# Side-chain chemistry at the interface of a YbeY minibinder

A surface that mixes carboxylates with exposed hydrocarbon poses a chemical problem: a partner must cover the nonpolar groups without depriving the charged ones of water or a counter-ion. The endoribonuclease YbeY of Piscirickettsia salmonis presents such a site, addressed here by an 84-residue minibinder. All structures and changes in binding reported below are computed predictions, not measurements.

Target sequence: MNANTALALDIEFQNGLSLSANSSDTLSMGLPSEETMSRWIEYALRGRRQAAELCVRIVEKDEIHALNATYRHKDQPTNVLSFPAELPKELKSPLLGDIVICKAVVEQEAIEQDKLLEAHWAHMLVHGVLHLLGFDHIDDEDADVMEALEIDILSQLGYANPYQQKEVSPV

Starting binder: MSDDDLTEEERERRRERFEEFLEAFGRFFKRQRELLRLAPGDEELREYYERRPDYYIDKFIEYFEAYGDEEYRDALEKFLERFR

This is the structural model for those sequences.
């Protein structure tokens, strides 16, 4: 039943890669399309929100490193950071907050973990959205809940369980 | 029950809630400024974050016109000027 369940979704995509200023077309072609990223985010929100606003900013290692040091006190780059808006619920605001994701780290992790690049992008964005919704993995019980949601959402999108290593198949 | 029947305790709780909302909005807007500072010269990011305060300022005004004590209008307007 597809006709009755429209999510009002407003995603601001920001390309913060420095090479885009020098070679705009080639950097754009190295990323998932906005349509694809919107679909991943919509699936993570489906059944949990009727309206959502968020920013997805794709950045280089230096920018996410500075954010990770400032807000997580970790002096290193990371793959994705989520910044929930944390506005009072009484406002009934659709604003979830911001996701900042580092292209270079996502690509390197996909290689290191022998994952399809598209699947790893999807996992990182689904993970980031669940954090904006207030899920976390501070203890083992919370981690189990969040991972189960990620597996379920990614399965609906057609991606394998990201917590199971895929066997490498010969081409 | 009408608003004219509010006790002094109920009015004080509304004042405390108003102050809590101002603090939450201050933290939200401070983070927005820090994200913008880390990406100077990115016109798309700047336009996005400049647009968001106006929207949430309007929602905050709607909340307090519907549920709050109108005595706080001057304080609300002074607060909002910090983010224009």
């Amino acid at each position: 039943m597809n006709a009755n369940t429209a999510l009002a979704l407003d995603i601001e995509f920001q390309n913060g890669l420095s090479l885009s200023a020098n070679s705009s077309d080639t950097l754009s072609m190295g990323l998932p399309s906005e349509e694809t990223m919107s679909r991943w985010i919509e699936y993570a929100l489906r059944g949990r929100r009727q309206a959502a606003e968020l920013c997805v900013r794709i950045v280089e290692k230096d920018e996410i490193h500075a954010l990770n040091a400032t807000y997580r006190h970790k002096d290193q780059p990371t793959n994705v950071l989520s910044f929930p808006a944390e506005l009072p619920k009484e406002l009934k605001s659709p604003l979830l907050g911001d996701i900042v994701i580092c292209k270079a780290v996502v690509e390197q992790e996909a290689i290191e973990q022998d994952k399809l690049l598209e699947a790893h992008w999807a996992h990182m964005l689904v993970h980031g959205v669940l954090h904006l919704l207030g899920f976390d993995h501070i203890d083992d019980e919370d981690a189990d809940v969040m991972e189960a949601l990620e597996i379920d959402i990614l399965s609906q999108l057609g991606y394998a369980n990201p917590y199971q290593q895929k066997e490498v198949s010969p081409v | 029950m009408s608003d004219d029947d509010l006790t002094e305790e109920e009015r004080e709780r509304r004042r405390e809630r108003f102050e809590e909302f101002l603090e939450a909005f201050g933290r939200f807007f401070k983070r927005q400024r820090e994200l913008l500072r880390l990406a100077p010269g990115d016109e798309e990011l700047r336009e996005y974050y400049e647009r968001r305060p106006d929207y949430y300022i309007d929602k905050f005004i709607e909340y307090f016109e519907a549920y709050g004590d109108e005595e706080y209008r001057d304080a609300l307007e002074k607060f909002l000027e910090r983010f224009r």

The binder's first two helices lie across the target's strands, helices and a loop around Leu87. Each round makes substitutions in the baseline, the best design so far, and is judged against it.

## The Leu87 loop and neighbouring carboxylates

Round 1 puts histidine in place of Phe25, glutamine in place of Asp42 and leucine in place of Arg52, and the predicted effect is a large reduction in binding. In the baseline, Phe25 of helix 1 covers the target's Leu87, Pro88 and Leu91, while Asp42 in the interhelical loop and Arg52 of helix 2 pair with its Arg57 and Asp98, respectively. The variant has no reliable pose, perhaps because both salt bridges go as a nonpolar contact turns polar.

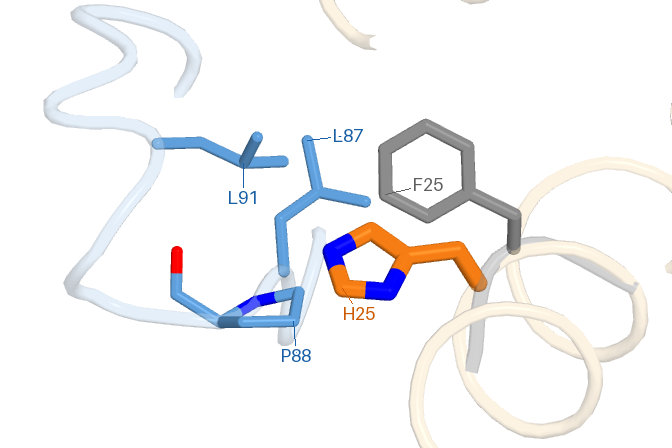
Histidine in place of Phe25, overlaid on the baseline pose near Leu87, Pro88 and Leu91, with the old side chain gray, the new one orange and target residues blue. Here and below, any dashes link polar atoms that lie close in one sampled model; the description keeps to bonds found in a majority of the models.

With tyrosine in place of Phe25 and histidine in place of Arg52, round 2 is predicted to bind far more weakly. No convincing complex emerges. Tyrosine brings a hydroxyl to a nonpolar patch, and the shorter, mostly neutral histidine is a poor partner for the target's Asp98; either could be responsible.

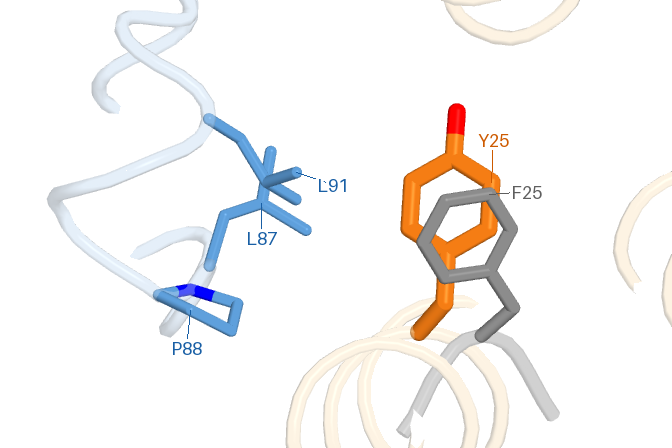
Tyrosine in place of Phe25, with the target's Leu87, Pro88 and Leu91.

Modelling suggests that lysine in place of Arg52 and aspartate in place of Tyr63, in round 3, cost much affinity. Lysine keeps the charge, but aspartate brings a carboxylate to where Tyr63 of helix 2 lay against the target's Glu90 and Leu91. Repulsion is plausible, although the pose is too uncertain to show it.

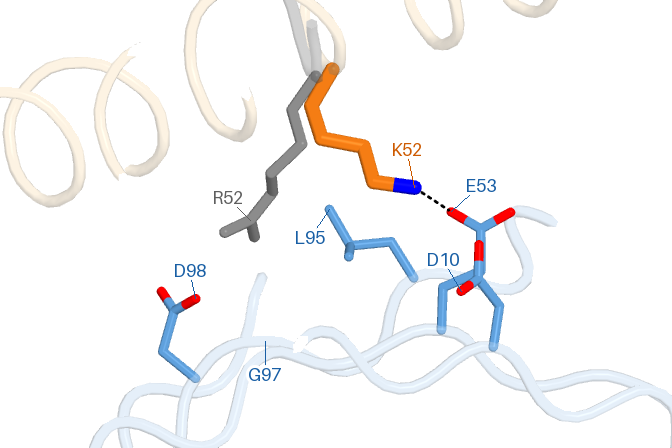
Lysine in place of Arg52, near the target's Glu53, Leu95 and Asp98.

The predicted effect of round 4, with asparagine in place of Arg17, leucine in place of Ala24 and phenylalanine in place of Tyr56, is a steep reduction. On helix 1, Arg17 paired with the target's Glu90 and Ala24 touched Pro88; on helix 2, Tyr56 covered Leu87 and Leu95. Lost charge, added bulk and a missing hydroxyl cannot be separated, and no dependable pose results.

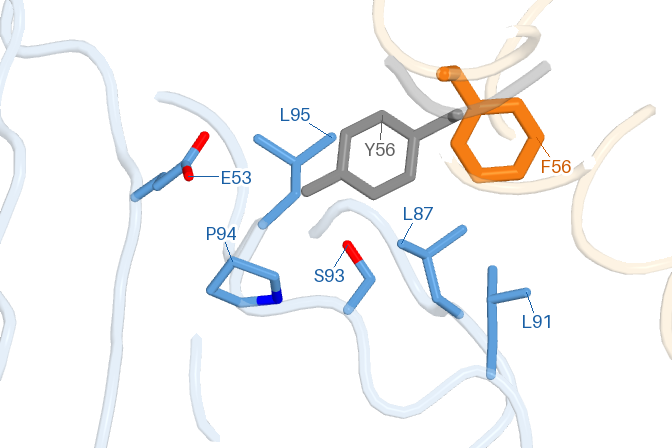
Phenylalanine in place of Tyr56, near the target's Leu87 and Leu95.

## Around Arg57, Tyr71 and Phe83

Round 5, with glutamate in place of Ala39 alone, is computed to bind much more weakly. This loop alanine only grazes the target's Arg57 and Glu63. Glutamate could in principle pair with the arginine, but the binder cannot be placed with confidence, suggesting crowding or repulsion by Glu63.

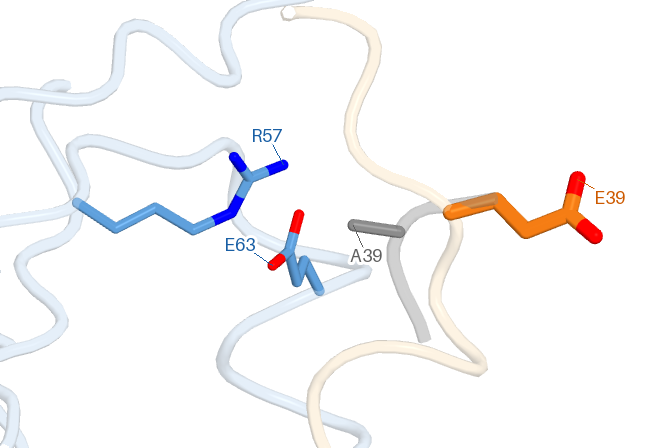
Glutamate in place of Ala39, overlaid on the baseline pose beside the target's Arg57 and Glu63.

In round 6, histidine in place of Arg31, asparagine in place of Asp42 and histidine in place of Glu44 lose much of the modelled affinity. Arg31 of helix 1 lay against the target's Tyr71 and Phe83 and hydrogen-bonded to the Pro84 backbone, whereas Glu44 of helix 2 merely brushed Glu12, Phe13 and Gln14. No settled pose is found, and the loss of Asp42's salt bridge is one possible cause.

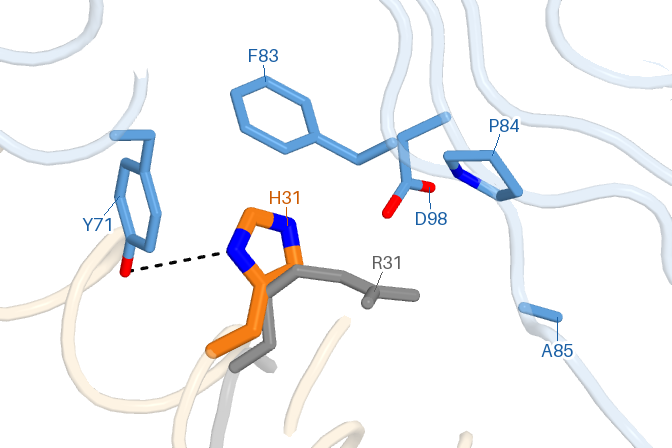
Histidine in place of Arg31, near the target's Tyr71, Phe83 and Pro84.

The predicted effect of arginine in place of Glu20 and valine in place of Arg31, in round 7, is an improvement. Valine gives up the backbone hydrogen bond but still meets the target's Tyr71 and Phe83, rings that should suit a nonpolar neighbour. Position 20 of helix 1, previously without a steady contact, now just reaches Glu90. The binder's Arg27 gains a salt bridge to Glu86 and its Phe28 reaches Gly97 and Asp98, while Ala24 leaves Pro88. The credit cannot be divided, and both substitutions enter the baseline.

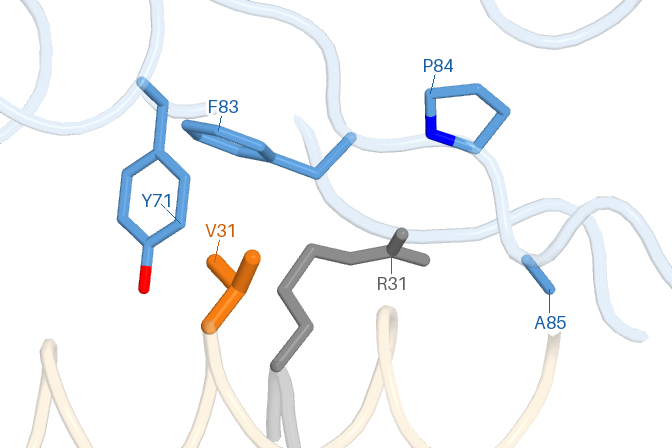
Valine in place of Arg31, with the target's Tyr71 and Phe83.

## The surface around Asp98 and Glu86

Round 8, with methionine in place of Tyr49 on helix 2, is predicted to bind more strongly. The tyrosine hydrogen-bonded to the target's Asp98, which methionine hardly touches, so the contacts do not explain the gain. A flexible side chain may simply fit more easily. Met49 is carried forward.

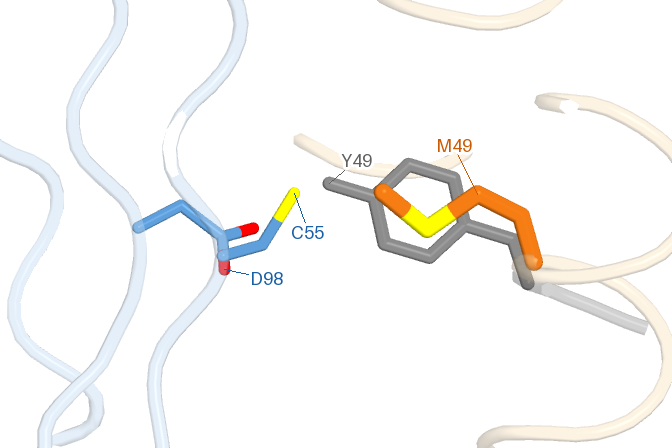
Methionine in place of Tyr49, near the target's Cys55 and Asp98.

Modelling suggests that tyrosine in place of Phe28, in round 9, lowers affinity. This helix 1 ring still covers the target's Ala85, Leu95, Gly97 and Asp98, and now hydrogen-bonds to Asp98; the binder's Arg52 also gains a salt bridge to Glu53. The new bonds may not repay the cost of removing water from the hydroxyl.

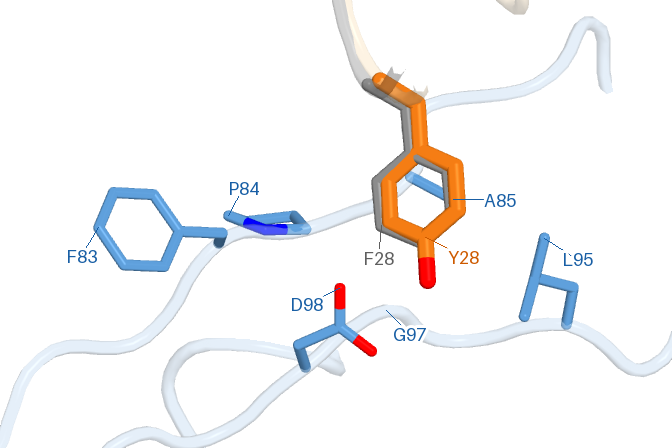
Tyrosine in place of Phe28, with the target's Ala85, Leu95, Gly97 and Asp98.

In round 10, the predicted effect of isoleucine in place of Phe28, phenylalanine in place of Tyr48 and leucine in place of Tyr63 is a large reduction. Two rings give way to smaller aliphatic groups, and Tyr48, which lies on the target's Glu12 and Cys55 from helix 2, loses its hydroxyl. Without a trustworthy pose, the cause stays open.

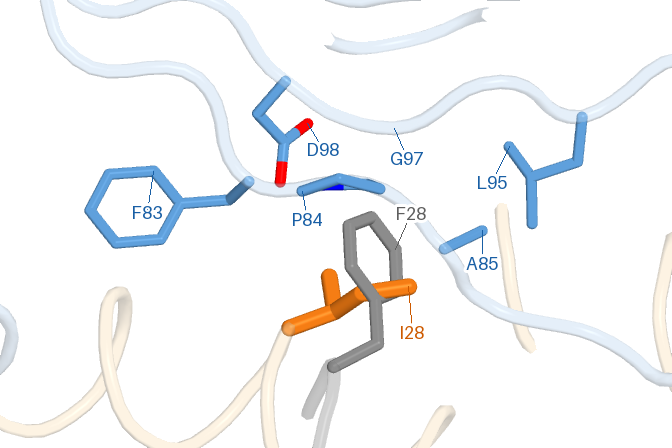
Isoleucine in place of Phe28, near the target's Ala85, Leu95 and Asp98.

Round 11, with only isoleucine in place of Phe28 and leucine in place of Tyr63, is computed to be weaker than the baseline. Ile28 retains just the target's Ala85, and Leu63 keeps Leu91 but loses Glu90, so both cover less than the rings did. The loss is milder than in round 10, hinting that the Tyr48 hydroxyl is useful.

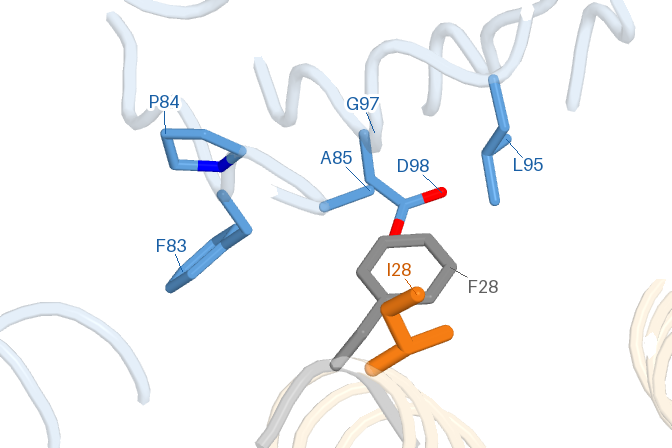
Isoleucine in place of Phe28, with the target's Phe83, Ala85 and Leu95.

With isoleucine in place of Phe28 alone, in round 12, modelled affinity falls sharply. Ile28 touches the target's Ala85 and Leu87 but not Leu95, Gly97 or Asp98, and the binder's Glu44 comes close to the like-charged Glu12. A short, branched side chain apparently cannot span this surface. The contacts do not establish why the loss exceeds that of round 11.

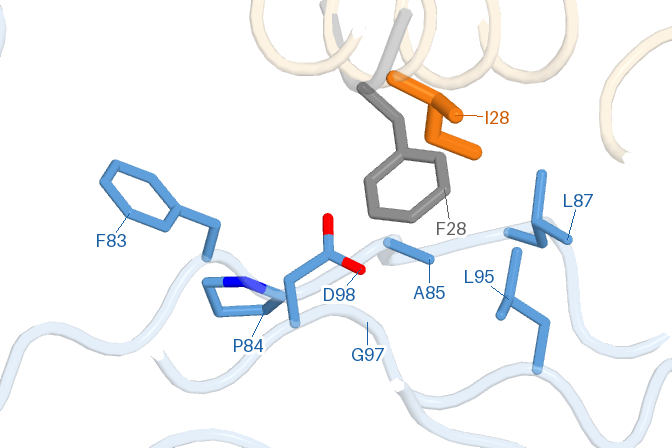
Isoleucine in place of Phe28, beside the target's Ala85 and Leu87.

The predicted effect of histidine in place of Arg27, in round 13, is a large reduction. This helix 1 arginine forms the salt bridge to the target's Glu86, and the variant has no credible pose. Histidine probably lacks both the reach and the steady charge required.

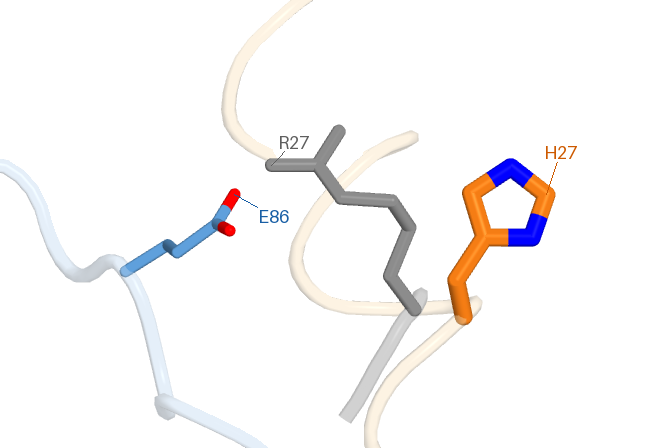
Histidine in place of Arg27, with the target's Glu86.

## The strand face and the flanking leucines

Round 14, with aspartate in place of Phe21, lysine in place of Tyr48 and isoleucine in place of Arg52, is predicted to be far weaker. Phe21 of helix 1 covered the target's Leu87, Pro88 and Leu91, a poor setting for a carboxylate. The ring over Cys55 and the charge opposite Asp98 also go, and the binding geometry is left unresolved.

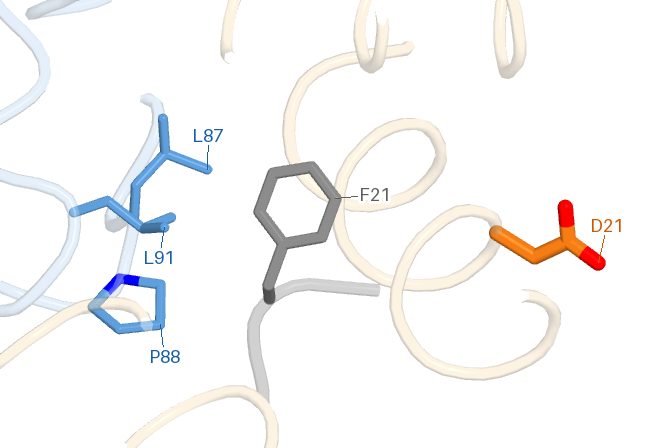
Aspartate in place of Phe21, overlaid on the baseline pose near the target's Leu87, Pro88 and Leu91.

Modelling of round 15 suggests a heavy loss of affinity with arginine in place of Glu44, leucine in place of Tyr55 and histidine in place of Phe60, all on helix 2. Arg44 gains a salt bridge to the target's Glu12 and a hydrogen bond to the Phe13 backbone. However, Leu55 loses tyrosine's hydrogen bond to Glu53, His60 leaves Leu87 and only skims Ser93, and the binder's Leu45 parts from Arg57. These losses appear to outweigh the new bonds.

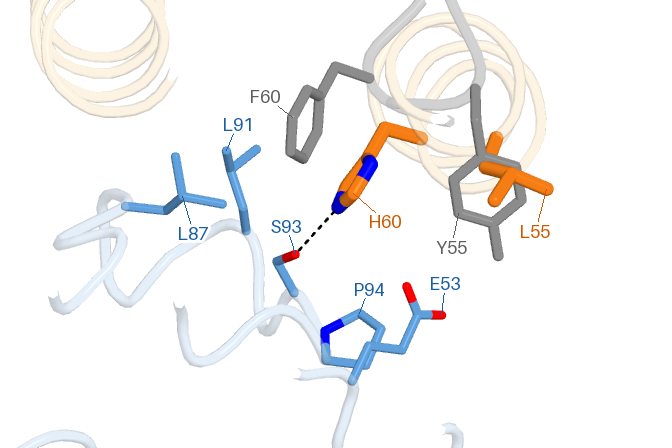
Histidine in place of Phe60 and leucine in place of Tyr55, near the target's Glu53, Leu87 and Ser93.

The predicted effect of threonine in place of Phe28 and asparagine in place of Tyr48, in round 16, is a severe reduction. No firm pose is obtained. Small polar groups presumably cannot replace the rings that covered the target's Ala85 and Leu95 on one side and Glu12 and Cys55 on the other.

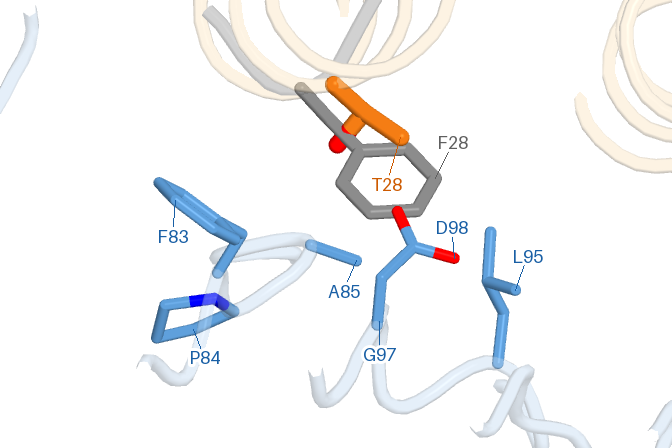
Threonine in place of Phe28, near the target's Ala85, Leu95 and Asp98.

Round 17, with proline in place of Glu8, methionine in place of Leu35 and leucine in place of Tyr67, is predicted to bind more strongly. On helix 1, position 8 makes no steady contact either way, while Met35 trades the target's Leu67 for Phe83 and Val100. The binder's own Leu67, on helix 2, meets Glu90 and Leu91, where tyrosine had no lasting contact. Arg17 gains the target's Pro88, Ala24 gains Glu86, and Tyr63 shifts from Glu90 to Ser93. Broader nonpolar contact is a likely explanation, and all three substitutions join the baseline.

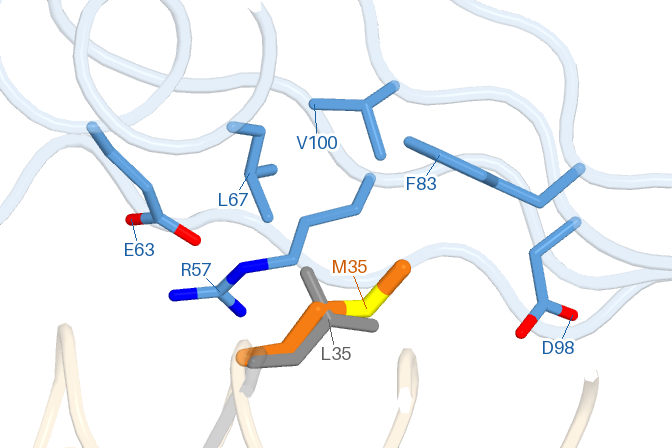
Methionine in place of Leu35, with the target's Leu67, Phe83 and Val100.

In round 18, arginine in place of Val31 and phenylalanine in place of Tyr48 greatly lower the modelled affinity. Arg31 keeps the target's Tyr71 and Phe83 and regains the Pro84 backbone bond, Phe48 still covers Glu12 and Cys55, and the binder's Arg17 leaves Pro88. Such modest changes do not explain the size of the loss, although it is consistent with rounds 7, 10 and 11.

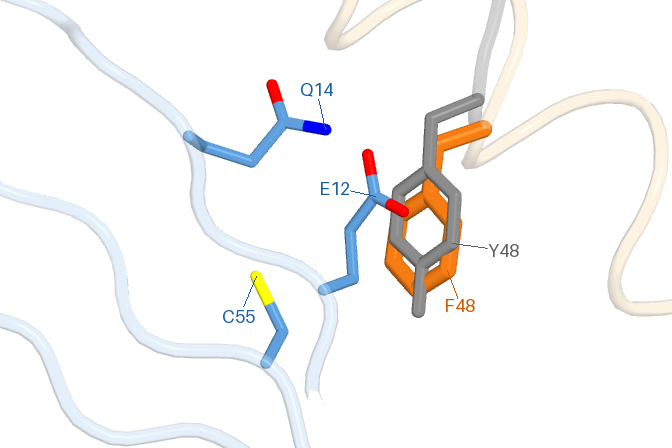
Phenylalanine in place of Tyr48, with the target's Glu12, Gln14 and Cys55.

## The interface as a whole

The best design is that of round 17, which carries Pro8, Arg20, Val31, Met35, Met49 and Leu67. It has a confidently modelled interface and is predicted to bind far better than the starting binder.

Final binder: MSDDDLTPEERERRRERFERFLEAFGRFFKVQREMLRLAPGDEELREYMERRPDYYIDKFIEYFEALGDEEYRDALEKFLERFR

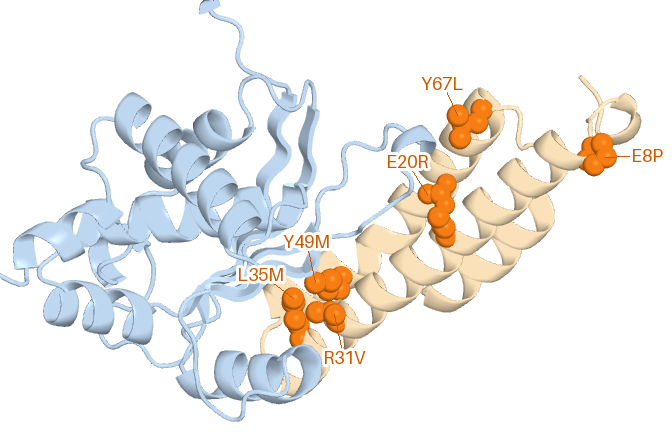
The final complex, with the target pale blue, the binder pale orange and side chains that differ from the start as orange spheres.

The predictions favour a nonpolar centre edged by complementary charges. Single substitutions support phenylalanine at binder position 28, over the target's Ala85 and Leu95; arginine at 27, opposite Glu86; methionine over tyrosine at 49; and alanine over glutamate at 39.

The remaining preferences rest on grouped substitutions and modelled contacts. The target's Leu87, Leu91 and Leu95 are well served by aromatic rings at 21, 25, 56, 60 and 63 and leucine at 67, and its Tyr71, Phe83 and Val100 by valine at 31 and methionine at 35. On the strands, Asp42 pairs with the target's Arg57, Arg51 with Glu12 and Arg52 with Asp98, while tyrosines at 48 and 55 meet Glu12 and Glu53.

The predictions disfavour shrinking the central rings, placing polar groups against the leucines and removing the charges that pair with the target. They also caution against prizing a hydrogen bond for its own sake, since several variants gain one and fare worse.